The target is a PepSY domain-containing protein from Paracoccaceae.

Target sequence: MRRILTTFALALVLTAGAARADNDCRVPAADWQPREAVLALAKDRGWTVTRIETDDGCYEVRGRDSEGRKLKARLDPAALAIIKLKLGEGECSVPMADWQPREAVQTLAKHNGWAVQRIKIDDGCYKILGRDGAGRKIEIALDPATLAVVETGYEFEEGDPGRFLAPGPAGTDGDSVGGLPAPDGGSAPE

Starting binder, a 65-residue minibinder: MSELEELLELLERLRPYAPEDPEIAEFFRNVEEAIESGLSPERIVDLHLEEARFLMREVERRARR

Here is the predicted structure of the unmutated complex.
């Protein structure tokens, strides 16, 4: 049984202009972990936190990882599971005359074992959207002249053990988030 | 149809969506930058044709819903 009126719950349509992120957390306020728990998690991972915000019902943590890379993490506020993680900073300022052709980006992705869904230009960088060799959703920003990776982003699906990163555990494939490696398939091209 | 002609047609079809779609708006800014940088038509096609195709498919998919 459906109410026909629910289909016109188009009030949602009007608020679509709010430009909400798609990674809403739907956790009652009573179930939120305190900010201290987020800080403890960051400390366990070697992160230096500069800011913790609430955005779209999720925690958003900004800082640096243990290697000094700029870090942005979106967390479920109850489980403190990582929903999204970005490492590095994907802004490029190379004149377009100096860019590698798009074909070189596709060749790089093949060499790294990435399944490319899309290559776009964002913030002056090439950006690859797709999946790594382990099937994890990735977003890779590349310097368009050197094809060096300047930002690595992961989106973790529900049930992905990488959402609950712990230092050095057995049974975790790819040891992925706490000390995120380069995308699967290894080397930057030379 | 040549790839350049295809790109030009896709740009025409996508343009009405740019005011309301930030991703399409950014795509047009990238195309404009390539033109302003003096890139040859072949390089502009290399950079932008596949993204134009992707965006058009997304617009068509949304229209079917």
């Amino acid at each position: 049984m459906r109410r026909i009126l629910t289909t016109f719950a188009l009030a949602l349509v009007l608020t679509a202009g709010a430009a909400r992120a798609d990674n809403d957390c739907r956790v009652p306020a009573a179930d939120w972990q305190p900010r201290e728990a987020v800080l403890a998690l960051a400390k366990d991972r070697g992160w230096t936190v500069t800011r913790i915000e609430t955005d779209d019902g999720c925690y958003e943590v900004r800082g640096r990882d243990s290697e000094g890379r700029k870090l942005k993490a979106r967390l479920d506020p109850a489980a403190l599971a990582i929903i999204k993680l970005k490492l590095g900073e994907g802004e490029c300022s190379v004149p377009m005359a100096d860019w590698q052709p798009r074909e070189a980006v596709q060749t790089l992705a093949k060499h790294n074992g990435w399944a490319v869904q899309r290559i776009k230009i964002d913030d002056g960088c090439y950006k690859i959207l797709g999946r790594d060799g382990a099937g994890r959703k990735i977003e890779i920003a590349l310097d368009p002249a050197t094809l060096a990776v300047v930002e690595t982003g992961y989106e973790f699906e529900e049930g992905d053990p990488g959402r609950f990163l712990a230092p050095g555990p057995a049974g975790t494939d790819g040891d992925s988030v706490g000390g995120l490696p380069a995308p699967d398939g290894g080397s930057a091209p030379e | 149809m040549s790839e350049l002609e295809e790109l030009l047609e896709l740009l025409e079809r996508l343009r009405p969506y740019a005011p309301e779609d930030p991703e399409i708006a950014e795509f047009f800014r990238n195309v404009e930058e390539a033109i302003e940088s003096g890139l040859s038509p072949e390089r502009i096609v290399d950079l932008h044709l596949e993204e134009a195709r992707f965006l058009m498919r997304e617009v068509e998919r949304r229209a079917r819903r």

Every structure and outcome below was computed by a structure prediction model and its interface score, and none has been confirmed by experiment.

## Trial 1: R43M + D46S + L47I

This triple mutant, with all three mutations on the binder's third helix, ranked far lower than the starting design. Arg43 had made only slight contact with the target's Met96, Ala97 and Trp99. Asp46 had hydrogen-bonded to the backbone of the target's Arg102, and Leu47 had rested against its Tyr126. With the mutations in place, the model no longer gave a dependable arrangement of the two proteins, so there are no new contacts to read. Serine is smaller than aspartate and uncharged, which may have weakened the hold near Arg102, but the three mutations can't be separated. The starting design remained the working design.

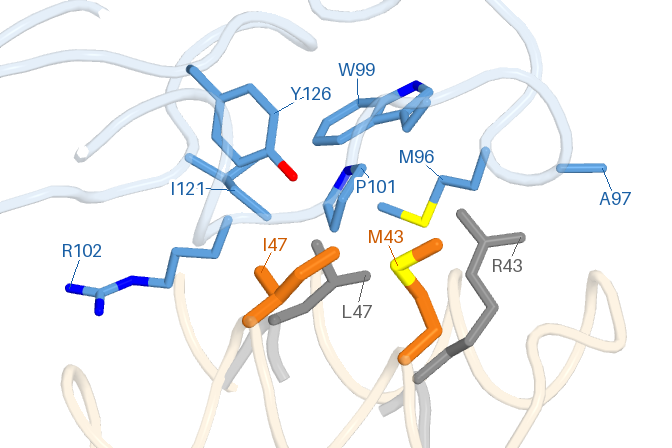
L47I and R43M laid onto the earlier design's pose, with the old side chains in gray, the new ones in orange and the target's Met96, Ala97, Trp99, Pro101, Arg102, Ile121 and Tyr126 in blue. Dashes in these pictures mark polar contacts in a single prediction; a bond that most other predictions lack is treated as absent in the text.

## Trial 2: N30Q + F54D

The double mutant was predicted to be severely damaging. Asn30, on the second helix, had hydrogen-bonded to the backbone of the target's Ile121 and lain against that residue. Phe54, on the third helix, had covered part of the target's Arg118. Neither replacement could be placed with confidence. Glutamine keeps the amide of asparagine on a longer chain, while aspartate swaps a broad aromatic ring for a small charged group. The second is the more drastic chemical change, though the pair doesn't show which mutation did the harm. The working design was unchanged.

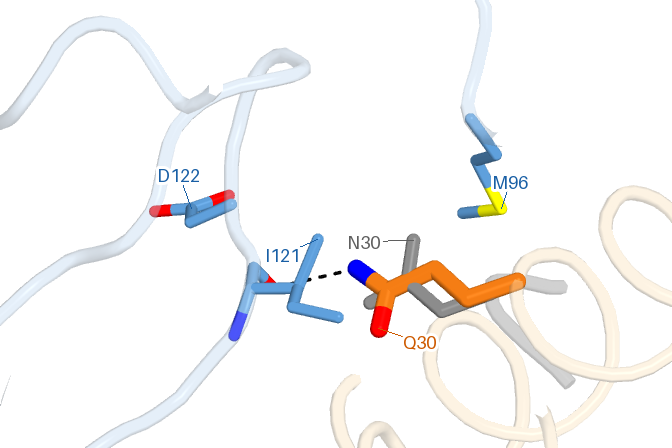
N30Q beside the target's Met96, Ile121 and Asp122.

## Trial 3: E26K + R43K + E51D

This mutant ranked lower than the working design, but its pose stayed readable. On the second helix, Glu26 had sat close to two target acids, Asp122 and Asp123, with like charges facing each other. Lys26 formed a salt bridge with Asp122 but also came near the target's Lys120, another positive charge. On the third helix, Lys43 gained a hydrogen bond to the backbone of Trp99, and Asp51 kept the salt bridge to Arg118 that Glu51 had made. Leu47 also picked up contact with Trp99. These gains don't explain the lower rank, and the mutant was not carried forward.

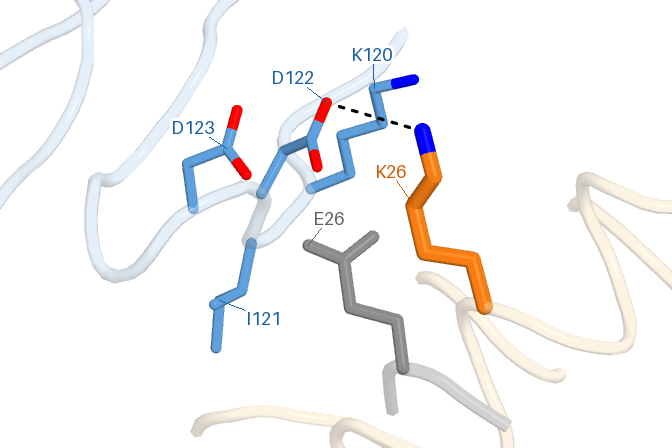
E26K near the target's Lys120, Ile121, Asp122 and Asp123.

## Trial 4: E26N

This single mutation ranked higher than the working design. Glu26 had placed a negative charge near the target's Asp122 and Asp123. Asn26 removed that charge and hydrogen-bonded to the backbone of the target's Ile121. A neutral, polar side chain probably suits this spot because acids and a lysine lie close together there, so a full charge of either sign meets its like. E26N was carried forward into the working design.

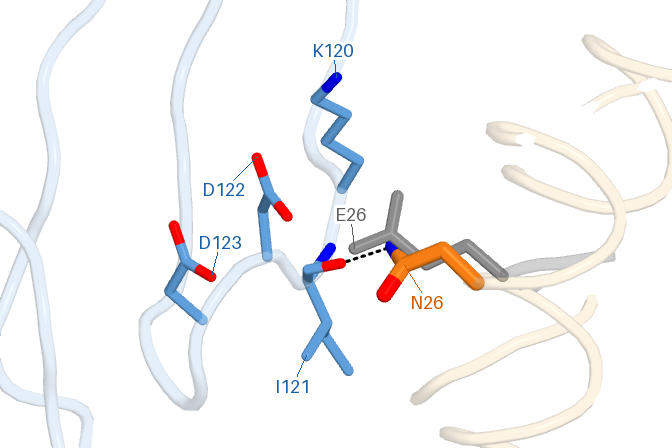
E26N near the target's Lys120, Ile121, Asp122 and Asp123.

## Trial 5: E23L + L47M + E51D

The triple mutant ranked far lower. Glu23, on the second helix, had formed salt bridges with the target's Arg118 and Lys120, and Glu51 had formed another with Arg118 from the third helix. Leu47 had rested against Ile121 and Tyr126. The model lost confidence in the whole arrangement, so the new contacts are unknown. Leucine at position 23 can't pair with either positive target residue, which is a plausible source of trouble, but the other two mutations may have contributed. The working design stayed as it was.

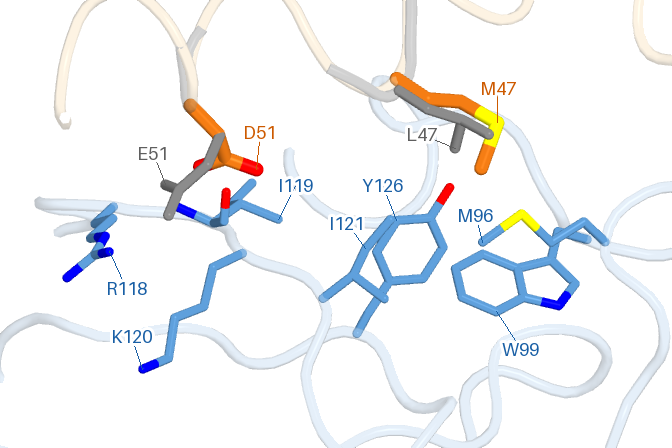
E51D and L47M laid onto the earlier design's pose, with the target's Met96, Trp99, Arg118, Ile119, Lys120, Ile121 and Tyr126.

## Trial 6: E51D

Alone, this mutation was predicted to be damaging, though not drastically so. Glu51 had paired with the target's Arg118, and Asp51 formed the same salt bridge. The contacts therefore don't account for the drop. Aspartate carries the same charge on a shorter side chain, so the pairing may be less well accommodated, but that is only a guess. The working design kept Glu51.

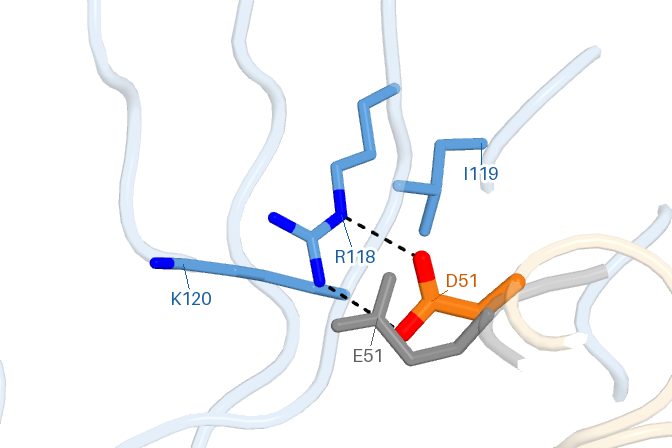
E51D near the target's Arg118, Ile119 and Lys120.

## Trial 7: E23D + N30H + L39H

This mutant ranked far lower than the working design. Two of its mutations were on the second helix: Glu23 had bridged Arg118 and Lys120, and Asn30 had hydrogen-bonded to the backbone of Ile121. The third was in the loop that follows, where Leu39 had lain against the target's Met96. No trustworthy pose came back. Histidine is more polar than leucine and so a poorer partner for methionine, which may be part of the cause, but the three effects remain tangled. Nothing was carried forward.

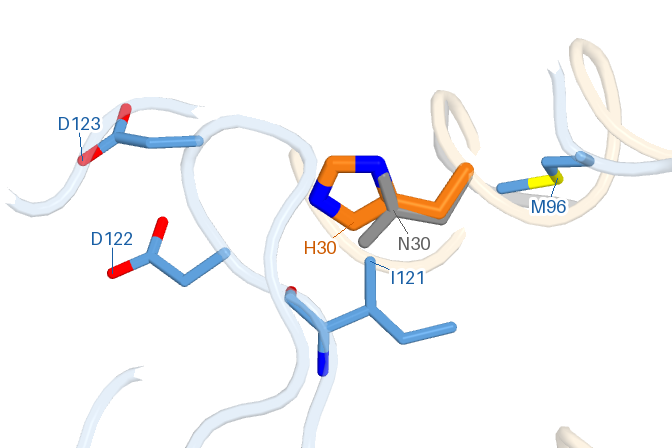
N30H laid onto the earlier design's pose, with the target's Met96, Ile121, Asp122 and Asp123.

## Trial 8: E23Q + L39K

The double mutant was predicted to be strongly damaging. Glu23 had held the target's Arg118 and Lys120 through salt bridges, while Leu39 had covered Met96 from the loop. Once again, the predicted complex was too uncertain to interpret. Glutamine is close to glutamate in size but has no charge, and lysine puts a charge where a greasy side chain had met methionine. Either change could plausibly hurt, and this mutant can't tell them apart. The working design was retained.

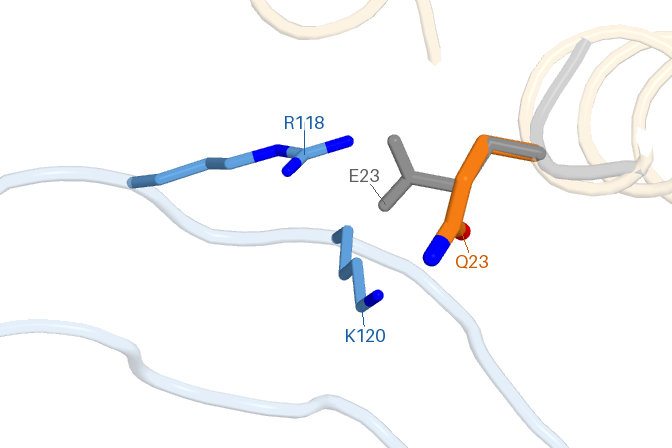
E23Q laid onto the earlier design's pose, with the target's Arg118 and Lys120.

## Trial 9: A34K

This single mutation ranked far lower. Ala34, on the second helix, had made only light contact with the target's Met96. Small as that contact was, replacing alanine with lysine cost the model its confidence in the complex. The likely reason is size and charge: a long, positively charged side chain is hard to fit where a tiny nonpolar one faced methionine. Ala34 stayed in the working design.

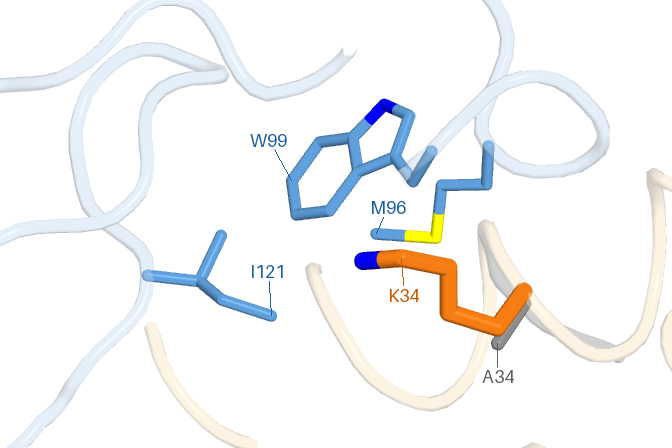
A34K laid onto the earlier design's pose, with the target's Met96, Trp99 and Ile121.

## Trial 10: E51S

The mutant ranked lower than the working design. Glu51's salt bridge with the target's Arg118 disappeared, and Ser51 made only slight contact with Ile119 and Lys120. Nearby, the binder's Glu23 also lost its salt bridge with Lys120. Serine has no charge to offer this positive patch, which probably explains the drop. The working design kept its glutamate here.

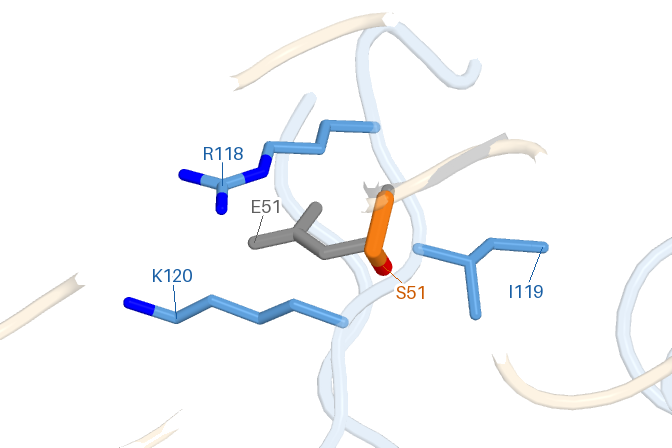
E51S near the target's Arg118, Ile119 and Lys120.

## Trial 11: E23Q

On its own, this mutation ranked far lower. Glu23 had formed salt bridges with both Arg118 and Lys120 of the target, and with glutamine in its place the model could no longer settle on a reliable pose. Because the two side chains are so similar in size, the missing negative charge is the likeliest cause. The result also shows that E23Q was enough by itself to produce a large predicted loss, which leaves the effect of L39K in the earlier pair unresolved. Glu23 was kept.

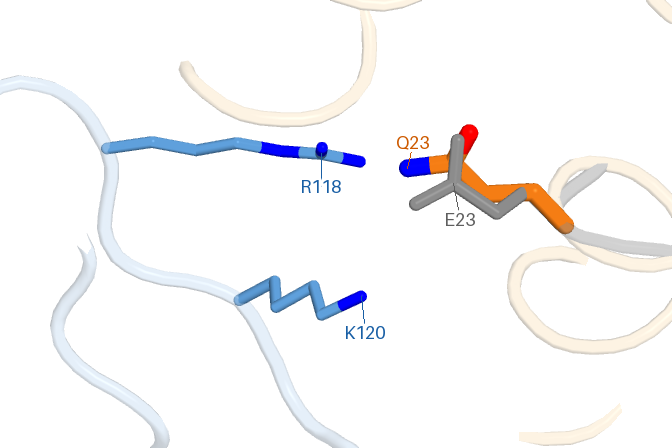
E23Q laid onto the earlier design's pose, with the target's Arg118 and Lys120.

## Trial 12: R43M + R61Y

This double mutant ranked lower. Both positions are on the third helix, but only the first was near the target. Arg43 had lightly touched Met96, Ala97 and Trp99, whereas Met43 lightly touched Trp99, Gln100 and Pro101. Position 61 had no lasting target contact before or after. One set of weak contacts replaced another, which doesn't explain the result or show which mutation mattered. The working design kept both arginines.

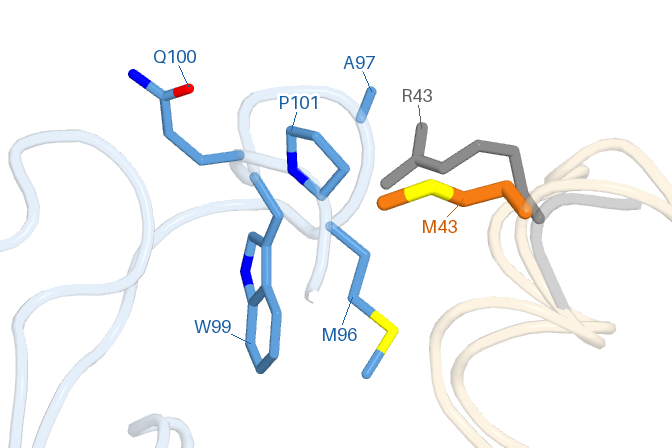
R43M near the target's Met96, Ala97, Trp99, Gln100 and Pro101.

## Trial 13: Y17E + H48F

This pair was predicted to be advantageous. Residue 17, on the first helix, made no steady contact with the target as either tyrosine or glutamate. Position 48, on the third helix, did change: His48 had only grazed the target's Ile121, while Phe48 lay firmly against it. A nonpolar aromatic ring is a natural partner for isoleucine, so H48F may account for the gain, though the pair doesn't prove it. Both mutations joined the working design.

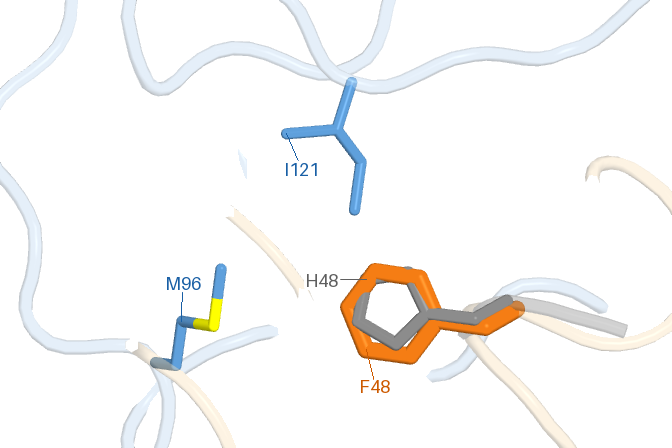
H48F near the target's Met96 and Ile121.

## Trial 14: N30S + F54Y

The double mutant ranked lower than the working design. Ser30 still touched the target's Ile121 but lost the hydrogen bond that Asn30 had made to its backbone. Tyr54 lay against Arg118 much as Phe54 had, and the binder's Glu51 gained contact with Lys120. The lost hydrogen bond is the clearest change for the worse, and serine's smaller size may have contributed. Still, F54Y can't be cleared of blame. Neither mutation was kept.

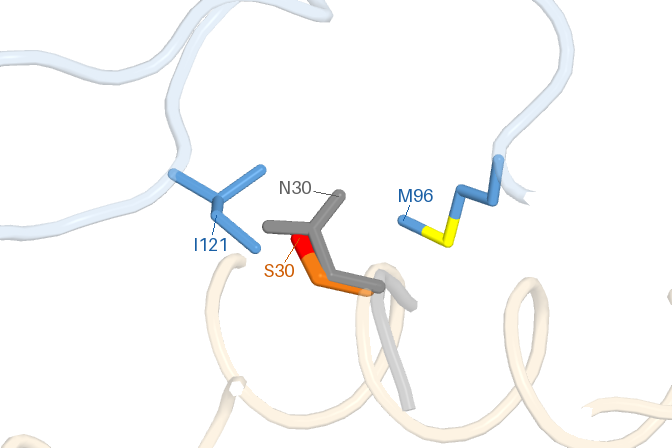
N30S near the target's Met96 and Ile121.

## Trial 15: N30F + E33L

This mutant, with both changes on the second helix, ranked lower. Phe30 gave up asparagine's hydrogen bond to the backbone of Ile121, but lay against Ile121 and Gly124. Leu33 touched the target's Met96, as Glu33 had. Elsewhere, the binder's Asn26 gained a hydrogen bond to Asp122, and Ala34 moved into closer contact with Met96. The added contacts make the lower rank hard to explain, and the two mutations weren't separated. Asn30 and Glu33 remained in the working design.

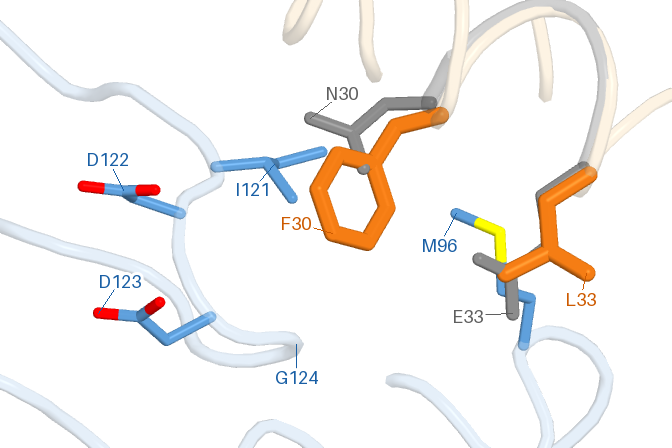
N30F and E33L near the target's Met96, Ile121, Asp122, Asp123 and Gly124.

## Trial 16: E23M

The single mutation was predicted to be damaging. Glu23's salt bridges with the target's Arg118 and Lys120 were both lost, leaving Met23 in slight contact with Arg118 alone. Methionine is flexible and nonpolar, but it can't answer two positive charges, which is probably why it fell short. The working design kept Glu23.

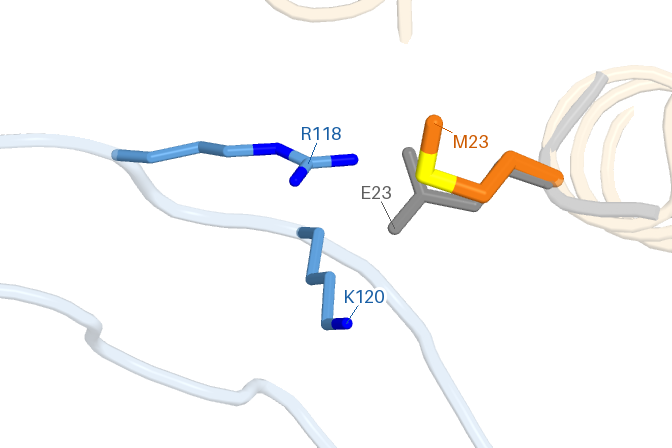
E23M near the target's Arg118 and Lys120.

## Trial 17: N30W + E36R + E51D

The triple mutant ranked higher than the working design. Trp30 lost asparagine's hydrogen bond to the backbone of Ile121 but spread across Met96, Ile121, Asp123 and Gly124 of the target. Ala34 also came into closer contact with Met96. Asp51 kept the salt bridge to Arg118 and added contact with Lys120, while residue 36, on the second helix, touched nothing steadily before or after. Tryptophan's large aromatic surface may have repaid the lost hydrogen bond, but the credit can't be assigned to it alone. All three mutations were carried forward.

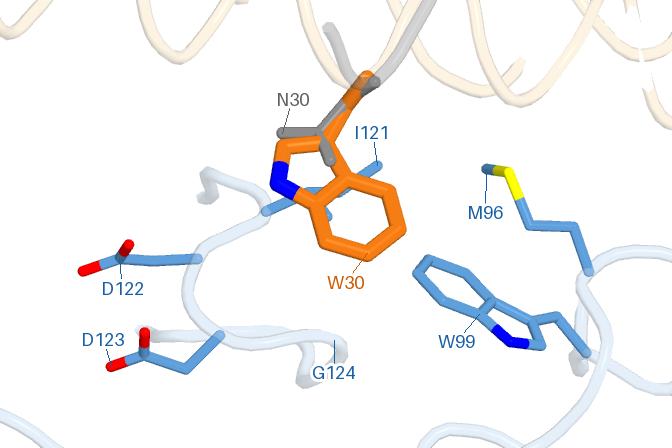
N30W near the target's Met96, Trp99, Ile121, Asp122, Asp123 and Gly124.

## Trial 18: F54R + E58R

This double mutant ranked far lower, even though its contacts could still be read. Arg54 hydrogen-bonded to the backbone of the target's Gln117 and still lay against Arg118, but it also brought a like charge close to that arginine. The binder's Asp51 lost its contact with Lys120. Residue 58 had no steady target contact in either form. Repulsion between the two arginines may outweigh the new hydrogen bond, although E58R could also have played a part. The working design kept Phe54 and Glu58.

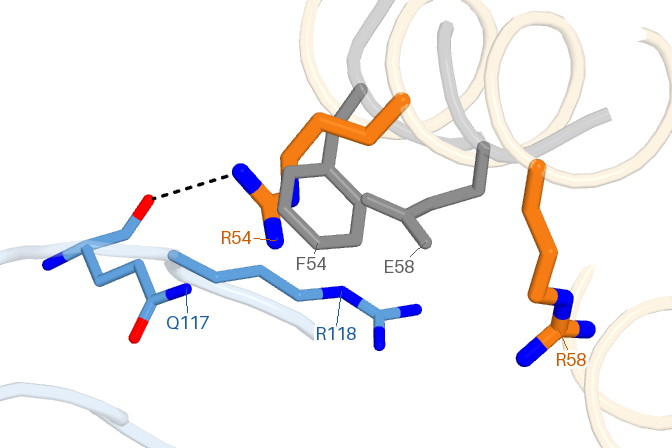
F54R and E58R near the target's Gln117 and Arg118.

## The best design and what this target wants

The best design overall was the N30W + E36R + E51D mutant, which also carries E26N, Y17E and H48F. It ranked far higher than the starting design, and its predicted interface is confident.

Final binder: MSELEELLELLERLRPEAPEDPEIANFFRWVEEAIRSGLSPERIVDLFLEDARFLMREVERRARR

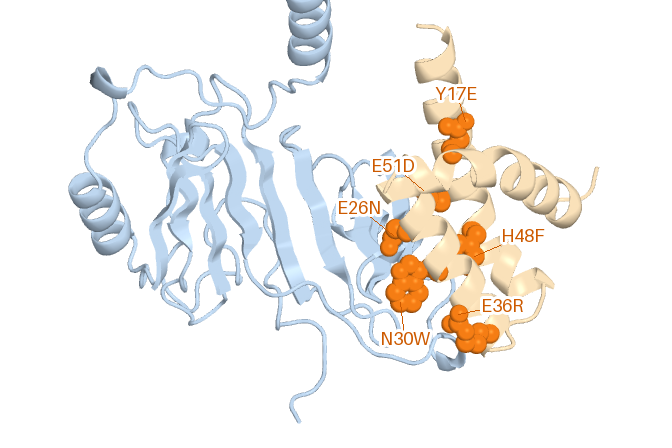
The whole final complex, with the target in pale blue, the binder in pale orange and the side chains that differ from the start as orange spheres.

The predictions favor a binder that answers the target's positive patch, Arg118 and Lys120, with negative charge. Position 23 carries the clearest lesson: glutamate was favored, and neutral glutamine or methionine each ranked lower alone. Position 51 also favors an acid. Serine ranked lower there, and so did aspartate alone, yet aspartate belongs to the best design as part of a combination. Beside this patch, Phe54 is best left aromatic and uncharged, since aspartate and arginine both appeared in mutants that fell far, though never alone.

Around Ile121 and Met96, the predictions favor broad nonpolar contact. Trp30 and Phe48 fit that pattern, but both arrived alongside other mutations, and Phe30 was part of a mutant that ranked lower. Ala34 should stay small, and a lysine there is to be avoided. Leu39 and Leu47 are sensible to keep, although their replacements were only seen in combinations. Near Asp122 and Asp123, position 26 favors neutral, polar asparagine over glutamate. At the target's Arg102, Asp46 and Glu50 supply contacts worth preserving, with the evidence for Asp46 coming from a single mixed mutant and Glu50 never having been varied.